# Editing an antibody Fv against a Runella DUF2007 protein

The starting design was an antibody Fv that sat across a helix of a DUF2007 domain-containing protein from Runella, with its light chain reaching a neighbouring strand. All structures and binding changes described here came from computational modelling, and none was measured.

Target: MEFIEIYSGTWIQCQMAKKLLESVKIKAILKDPNMGSSSTFCRPRGNIKLLVLDSDYESATNIVTKL

Starting design: VH: QVQLQESGPGLVKPSETLSLTCTVSGGSSKFYFDSWVRQPPGKGLEWIGYIVRGGLPFYNPSLKSRLTISVDMSKSQFSLTLSSATAADTAVYYCARLGDDEDGRFRYYWGQGTLVTVSS VL: DIVMTQSPLSLPVTPGEPASISCRSSQSPLENDIDGFLAWYLQKPGQSPQLLIYLVSIRASGVPDRFSGSGSGTDFTLKISRVEAEDVGVYYCMQEVGSLITFGQGTRLEIK

Co-folded model of the target and the binder:
Amino acid sequence: MEFIEIYSGTWIQCQMAKKLLESVKIKAILKDPNMGSSSTFCRPRGNIKLLVLDSDYESATNIVTKL
Amino acid sequence: QVQLQESGPGLVKPSETLSLTCTVSGGSSKFYFDSWVRQPPGKGLEWIGYIVRGGLPFYNPSLKSRLTISVDMSKSQFSLTLSSATAADTAVYYCARLGDDEDGRFRYYWGQGTLVTVSS
Amino acid sequence: DIVMTQSPLSLPVTPGEPASISCRSSQSPLENDIDGFLAWYLQKPGQSPQLLIYLVSIRASGVPDRFSGSGSGTDFTLKISRVEAEDVGVYYCMQEVGSLITFGQGTRLEIK
Repeated sequence: MEFIEIYSGTWIQCQMAKKLLESVKIKAILKDPNMGSSSTFCRPRGNIKLLVLDSDYESATNIVTKL
Repeated sequence: QVQLQESGPGLVKPSETLSLTCTVSGGSSKFYFDSWVRQPPGKGLEWIGYIVRGGLPFYNPSLKSRLTISVDMSKSQFSLTLSSATAADTAVYYCARLGDDEDGRFRYYWGQGTLVTVSS
Repeated sequence: DIVMTQSPLSLPVTPGEPASISCRSSQSPLENDIDGFLAWYLQKPGQSPQLLIYLVSIRASGVPDRFSGSGSGTDFTLKISRVEAEDVGVYYCMQEVGSLITFGQGTRLEIK
């Protein structure tokens, strides 16, 4: 099992999606692909990634596409 | 420009339900969190809870057993009820919205606050 | 159960001098890189709170550049490089972790 990307957006957009997924017990994590070893904090604007386990892909995608 | 306005009774009797509504005007964003925060007179800010667009609430655990936050999308309103009110619930109640603006910066809009007094 | 502790609780400052407010959390808001949220608010006398800094160090729209935020782990700092009379009020740090929001107790900034 591995985490795969299902959504990309601003920090607020990804946080909304994450909270909706967690409300139905789907684990989700956020990644900032521009986060380097010296980065201190994620950017709020865009290109934040939302990832879920591949086993949750269909159910998570159905929820997120309604955003 | 988003504007928020709290409304509801300013006086609530002990053991009754405290009920407030926040009316939001001027917004077009689909991505936001709507919050309630309170401030007892002379004291600091206390988070009550927030609701994600579509009606998913998150509550302060200390209030959760008495608390309901809900949304009416057709009226652009979100609401707070707090059952079994006591004098400790006397506070200025603020509603607030956190969302993205057009240039991608966070905007945090606050109502002007409304005092609710719990007294016989 | 997250506790946010501000220091000092009272901060008298001479106009034109710098000010620094510390906020310590019992649990790091940044453990997942981007899942946490750390912000600073100012409540001027008789007003609603206003956002100054979000995501540790990003100034909100319209906030002068004399305000800056920094920190990592559990320790965060708001700095004002030169205090002006309009800066009086109560400063609150705030974090969001695990969908729970906690405010610090507030720091009252006054002109002495």

The prefixes H: and L: mark the binder's heavy and light chains, each numbered sequentially; target residues carry no prefix. Initially, H:F31 and H:F33 lay along the helix, sharing M16, while H:F106 covered W11 and I12, and H:D100 hydrogen-bonded to T10. K19 was enclosed by H:F33, H:Y50, H:L56 and H:F58, with polar contacts from H:Y50, L:E96 and L:S99. L:I34 rested against the strand at L30 and K31. Each variant was compared with its parent, the best design at that point.

## 1. CDR-H2 and CDR-L1

With H:G55D and L:N32D, predicted engagement of the target intensified. Neither original residue had made a steady contact. H:D55 still made none, L:D32 only grazed I29 and L30, and H:R53 gained packing on L20. Added negative charge may have suited this lysine-rich surface, but the contacts explained little. Both edits were carried forward.

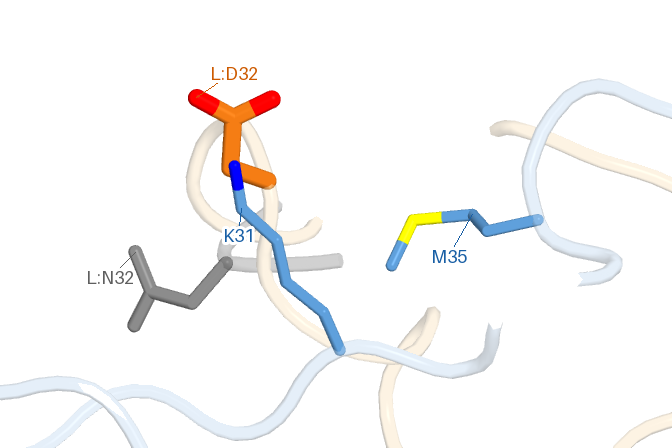
L:N32D near K31 and M35, with the old binder overlaid on the new pose, the old side chain gray, the new one orange and target residues blue. Only one of the repeated predictions is pictured each time, with dashes for its possible hydrogen bonds; the discussion ignores those that don't recur across predictions.

## 2. CDR-H3, CDR-L2 and CDR-L3

Judged against the parent, H:D100P, L:R59G and L:S99N conferred diminished predicted binding. Proline, lacking a polar side chain, gave up the hydrogen bond to T10 and most of the packing on T10 and I12. That loss plausibly outweighed a new backbone hydrogen bond between L:G59 and T40. L:N99 bonded to K19 as serine had.

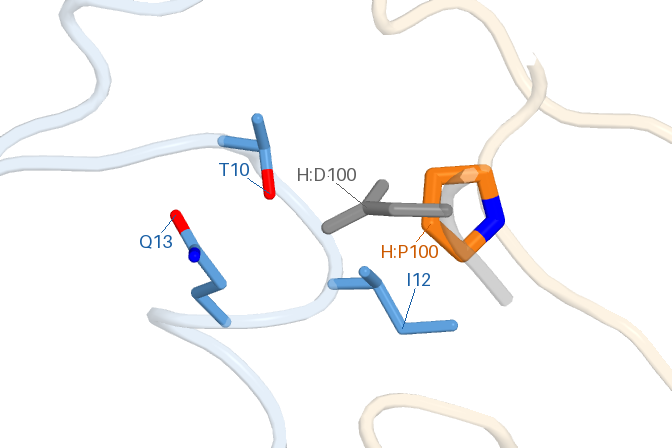
H:D100P beside T10, I12 and Q13.

## 3. CDR-H2, CDR-H3 and CDR-L2

H:Y50R, H:F58V, H:G99P and L:R59G together were predicted to reduce affinity sharply. Both replaced aromatics had packed on K19, the tyrosine also hydrogen-bonding to it, and neither successor held a steady contact. H:F33 lost K19 too, while H:P99 and L:G59 merely brushed the target. Dismantling the lysine's enclosure was a likely cause, although no edit was isolated.

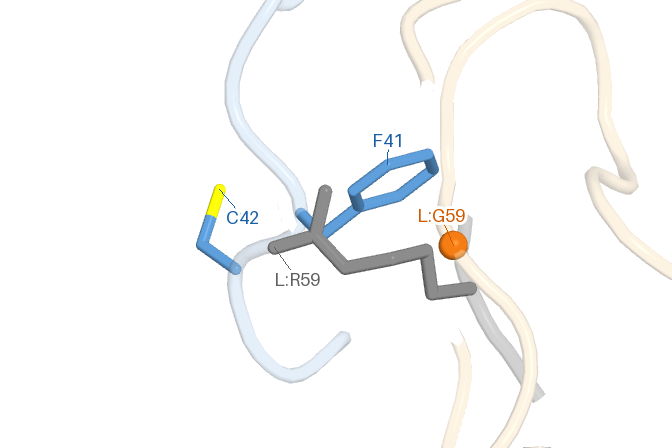
L:R59G near F41 and C42.

## 4. CDR-H2 and CDR-L1

H:R53K with L:D32N seemed not to matter for predicted binding. Lysine kept the positive charge and packed on M16 as well as L20, while the restored asparagine lost its faint contact with the strand. Either the effects cancelled or the earlier gain had not rested on L:D32 alone. The parent was retained.

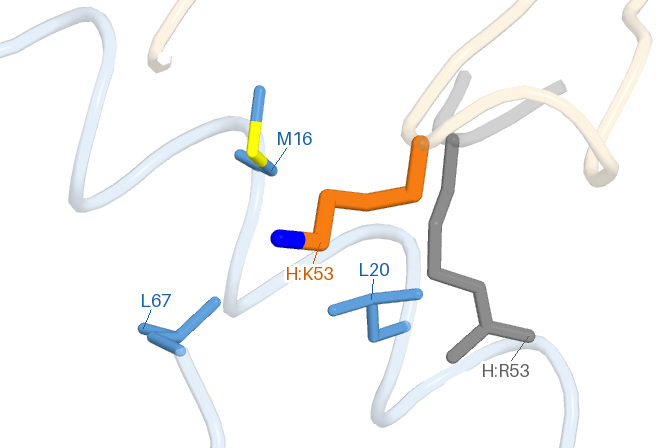
H:R53K beside M16, L20 and L67.

## 5. CDR-H1, CDR-H3 and CDR-L1

The binder bearing H:F33A, H:D100E and L:D33S was predicted to stick less well than the parent. Alanine could not reach Q15, M16 or K19, all of which the phenyl ring had covered. H:E100 kept the aspartate's contacts and added a hydrogen bond to Q13, and L:D33 had been only marginally involved, so the missing ring was the likeliest explanation.

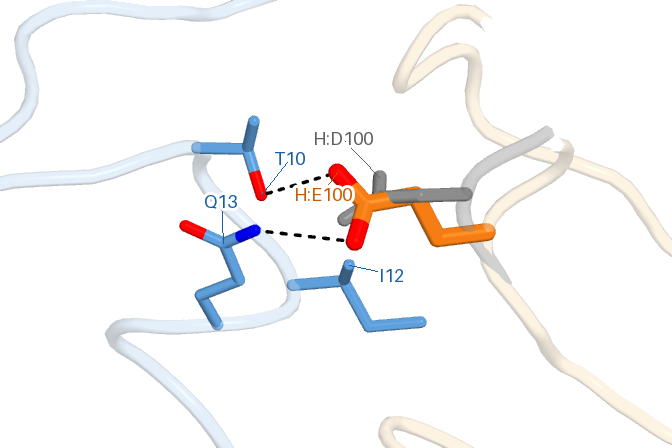
H:D100E beside T10, I12 and Q13.

## 6. CDR-H3, CDR-L1 and CDR-L2

With H:G104P, H:R105K, L:D33N and L:L55F swapped in, the design was expected to bind much like the parent. The first three positions stayed at the fringe of the interface. L:F55 extended the leucine's packing from W11 to F41 and C42, but this wider coverage of the target loop brought no net gain, and the edits were dropped.

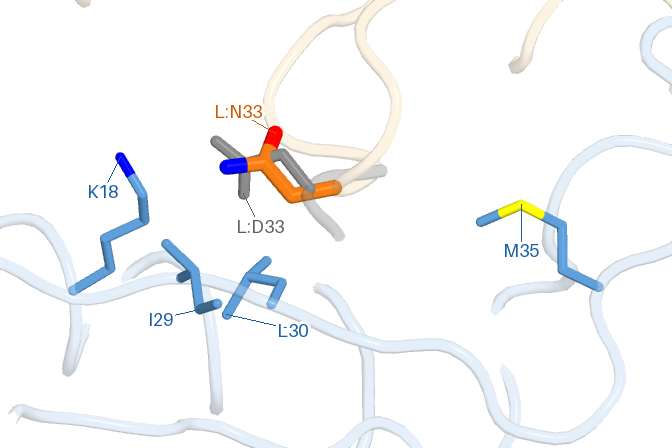
L:D33N near K18, I29, L30 and M35.

## 7. CDR-H2, CDR-H3 and CDR-L2

Under H:F58Y, H:G99V and L:R59S, modelled engagement persisted essentially unchanged. Tyrosine preserved the ring against K19 and added a hydrogen bond to its backbone, suggesting that either aromatic could serve. H:V99, like glycine, scarcely reached I12, and L:S59 lost only a glancing contact with C42. The parent stayed.

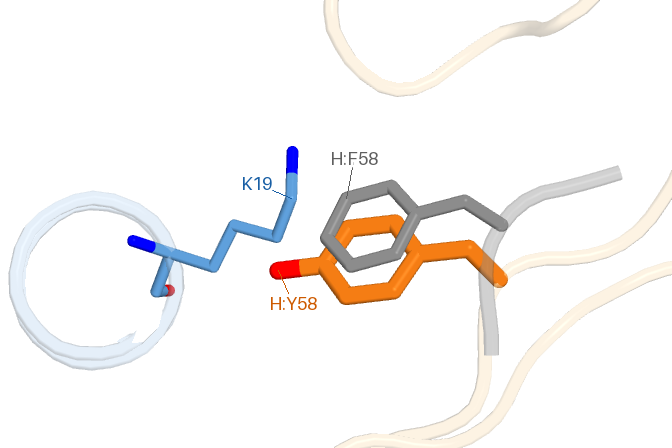
H:F58Y against K19.

## 8. CDR-H2 and CDR-H3

Relative to the parent, H:Y50R and H:L98M conferred no appreciable change in predicted binding. Arginine replaced the tyrosine's hydrogen bond and packing with a like charge near K19, ordinarily unfavorable. However, H:M98 packed on W11 and I12, where leucine had hardly reached, and L:D35 formed a salt bridge with K19. These gains may have compensated, with H:F58 still present this time. Neither edit was kept.

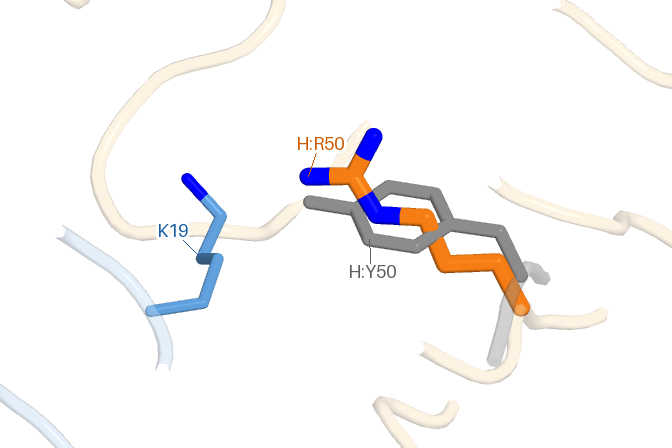
H:Y50R near K19.

## 9. CDR-H1 and CDR-H2

H:F33V and H:R53L were together predicted to reduce affinity. The short, branched valine lost Q15, M16 and K19 and only skimmed I12. H:L53 kept L20 and added M16, a reasonable hydrophobic match, which again pointed to removal of the H:F33 ring as the probable cost.

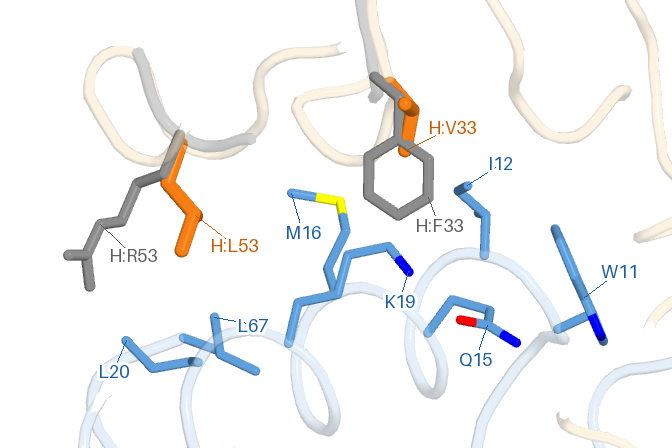
H:F33V and H:R53L among W11, I12, Q15, M16, K19, L20 and L67.

## 10. CDR-L1 and CDR-L3

The combination of L:D32G, L:F37M and L:S99Q appeared neutral for predicted binding. Glycine gave up a light touch on I29 and L30, methionine replaced phenylalanine against W11, and the longer glutamine hydrogen-bonded to E22 instead of K19. These exchanges seemed tolerated, but were not adopted.

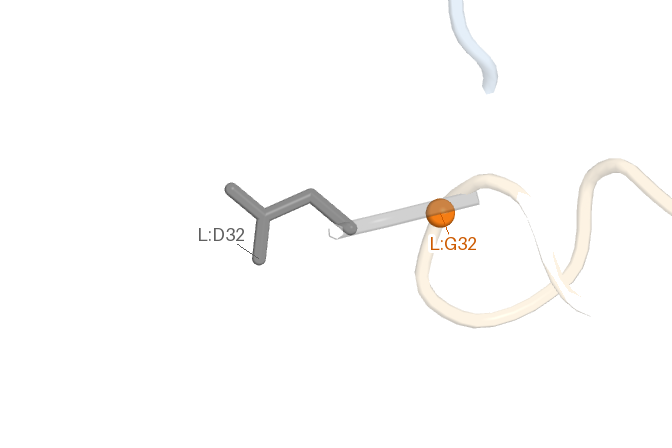
L:D32G, with the old binder overlaid on the new pose and no target residue close enough to be drawn.

## 11. CDR-H3 and the light-chain loops

The binder carrying H:D103S, L:I34L, L:I58F and L:S99N was predicted to stick better than the parent. L:L34 kept L30 and I48 and gained W11, while losing K31, D32, M35 and a backbone bond to L30. The larger L:F58 moved from C42 onto T40, R43 and P44. H:S103 lost a backbone bond to R45, L:N99 still bonded to K19, and H:F33 gained I12. Better hydrophobic packing may have been responsible, though no single edit could be credited. This became the parent.

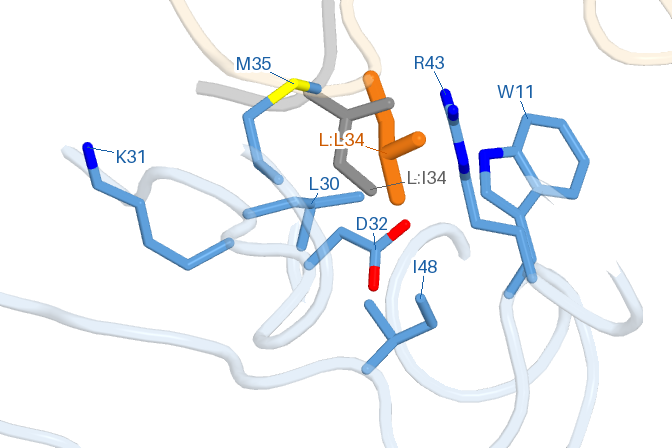
L:I34L among W11, L30, K31, D32, M35, R43 and I48.

## 12. CDR-H2

Once H:R53L and H:F58Y were swapped in, predicted binding ended up about level with the new parent's. H:L53 added M16 to L20, and H:Y58 stayed on K19. H:V52 gained K19, but H:L56 withdrew from K19 and L20, so packing appeared merely redistributed. The edits were set aside.

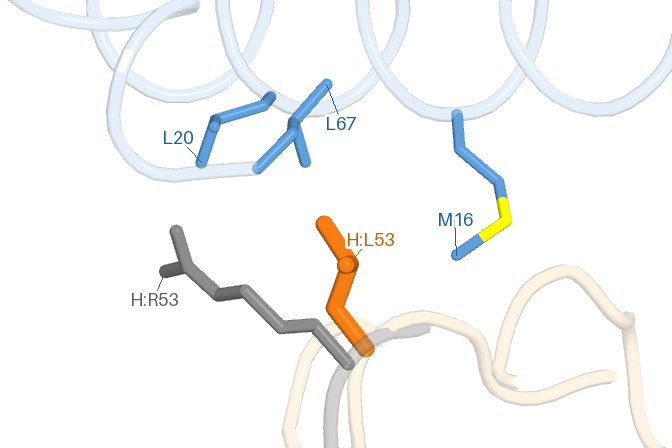
H:R53L beside M16, L20 and L67.

## 13. CDR-H2 and CDR-L1

With H:V52I, H:R53L and L:F37M, computed engagement intensified. Isoleucine, one carbon larger than valine, spanned K19 as well as M16, and H:L53 covered M16, L20 and L67, where arginine had packed only on L20. L:M37 shifted from W11 to M35, while L:Y54 took up W11. Fuller coverage of the helix's hydrophobic face offered a plausible reason. The latter two edits had appeared in neutral variants, hinting at H:I52 or the combination. All three were carried forward.

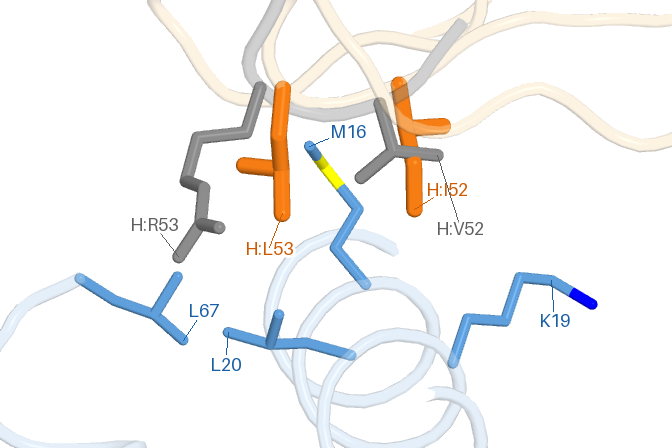
H:R53L and H:V52I against M16, K19, L20 and L67.

## 14. CDR-H1 and CDR-L1

Against this parent, H:F33V and L:E31D conferred greatly diminished predicted binding. L:D31 preserved the glutamate's salt bridge with K27, but valine retained only K19, losing I12, Q15 and M16. The pose shifted, with H:F58 leaving K19 and H:F106 leaving I12, which suggested that the H:F33 ring had helped seat its neighbours.

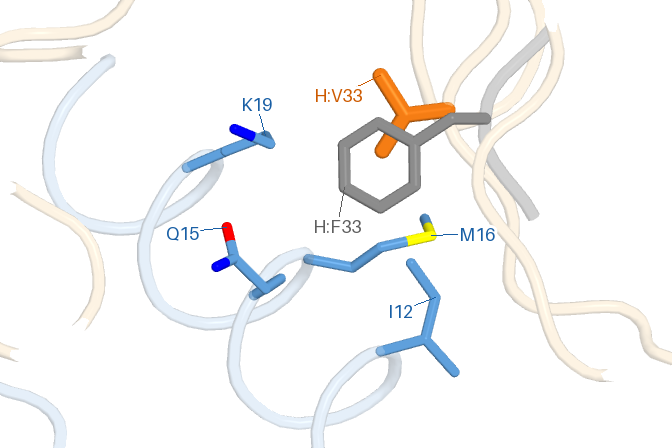
H:F33V beside I12, Q15, M16 and K19.

## 15. CDR-H1 and CDR-L2

H:F31I with L:F58N was predicted to reduce affinity substantially. Isoleucine kept Q13 and M16 and added I12, whereas asparagine abandoned R45, on which L:F58 had packed in the parent. H:L53 also lost L67. Either ring may have offered a broad surface that its replacement lacked, but the contacts did not fully explain so large a drop.

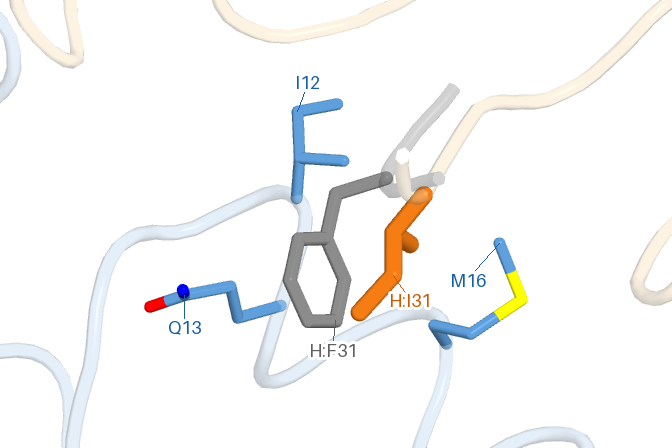
H:F31I beside I12, Q13 and M16.

## 16. CDR-H1, CDR-H3 and the light framework

Together, H:F33L, H:D100N and L:Y54K seemed to hurt predicted binding severely. The variant could not be placed on the target with confidence, so its contacts were unknown. It had altered the ring spanning the helix, the acid bonded to T10 and the tyrosine against W11, and any of these could have contributed.

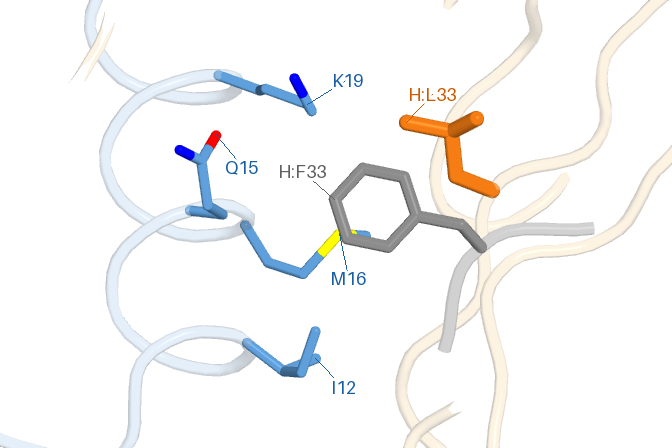
H:F33L with I12, Q15, M16 and K19.

## 17. CDR-H1 and CDR-L3

The binder bearing H:F31N and L:E96F was expected to stick less well than the parent. The smaller, polar H:N31 kept M16 but lost Q13. L:F96 packed on W11 and K19 at the expense of a salt bridge to that lysine, and H:Y50 also lost its hydrogen bond there. The new packing apparently did not repay these losses.

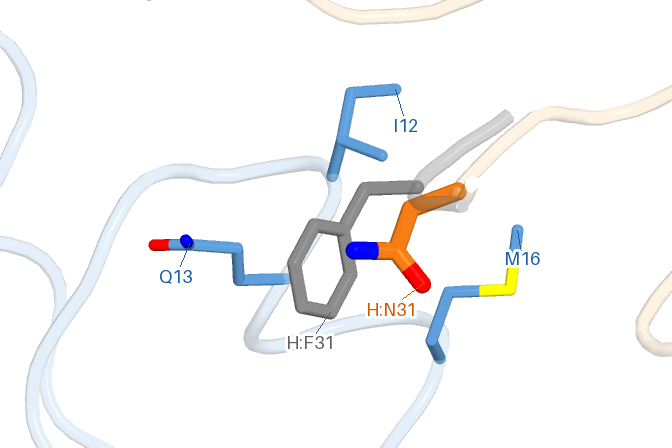
H:F31N beside I12, Q13 and M16.

## What the predictions favored

The best design was variant 13, which carried H:V52I, H:R53L, H:G55D, H:D103S, L:N32D, L:I34L, L:F37M, L:I58F and L:S99N. It was predicted to bind far better than the starting design, with a moderately confident interface.

Final design: VH: QVQLQESGPGLVKPSETLSLTCTVSGGSSKFYFDSWVRQPPGKGLEWIGYIILGDLPFYNPSLKSRLTISVDMSKSQFSLTLSSATAADTAVYYCARLGDDESGRFRYYWGQGTLVTVSS VL: DIVMTQSPLSLPVTPGEPASISCRSSQSPLEDDLDGMLAWYLQKPGQSPQLLIYLVSFRASGVPDRFSGSGSGTDFTLKISRVEAEDVGVYYCMQEVGNLITFGQGTRLEIK

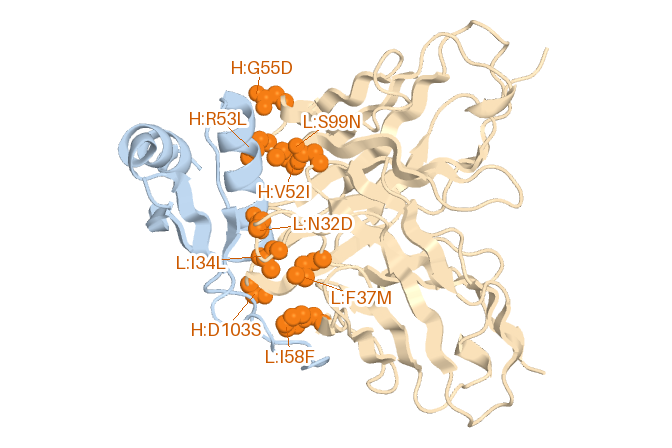
The whole final complex, with the target pale blue, the binder pale orange and side chains differing from the start as orange spheres.

Because edits came in groups, individual preferences remained inferences. The predictions chiefly favored hydrophobic coverage of the helix from W11 to L20: phenylalanine at H:33 across I12, Q15, M16 and K19, another at H:31, and aliphatic side chains at H:52 and H:53. K19 appeared to suit an aromatic at H:58 along its hydrocarbon stem and polar partners at its charged tip, supplied by L:E96, L:N99 and H:Y50, although that tyrosine was replaceable in one setting.

Around this core, the favored design kept an acid at H:100 for T10, covered W11 with H:F106, L:Y54 and L:L55, placed leucine at L:34 against L30 and I48, and set a ring at L:58 against R45. Acids at L:31 and L:32 paired with K27 and K18, though the latter position had earlier tolerated neutral residues.

Above all, the predictions argued against shrinking H:F33, since every variant that did so fared worse. They also disfavored combinations that replaced H:F31 or L:F58, put proline at H:100, removed the L:E96 charge, or stripped H:Y50 and H:F58 from K19 together.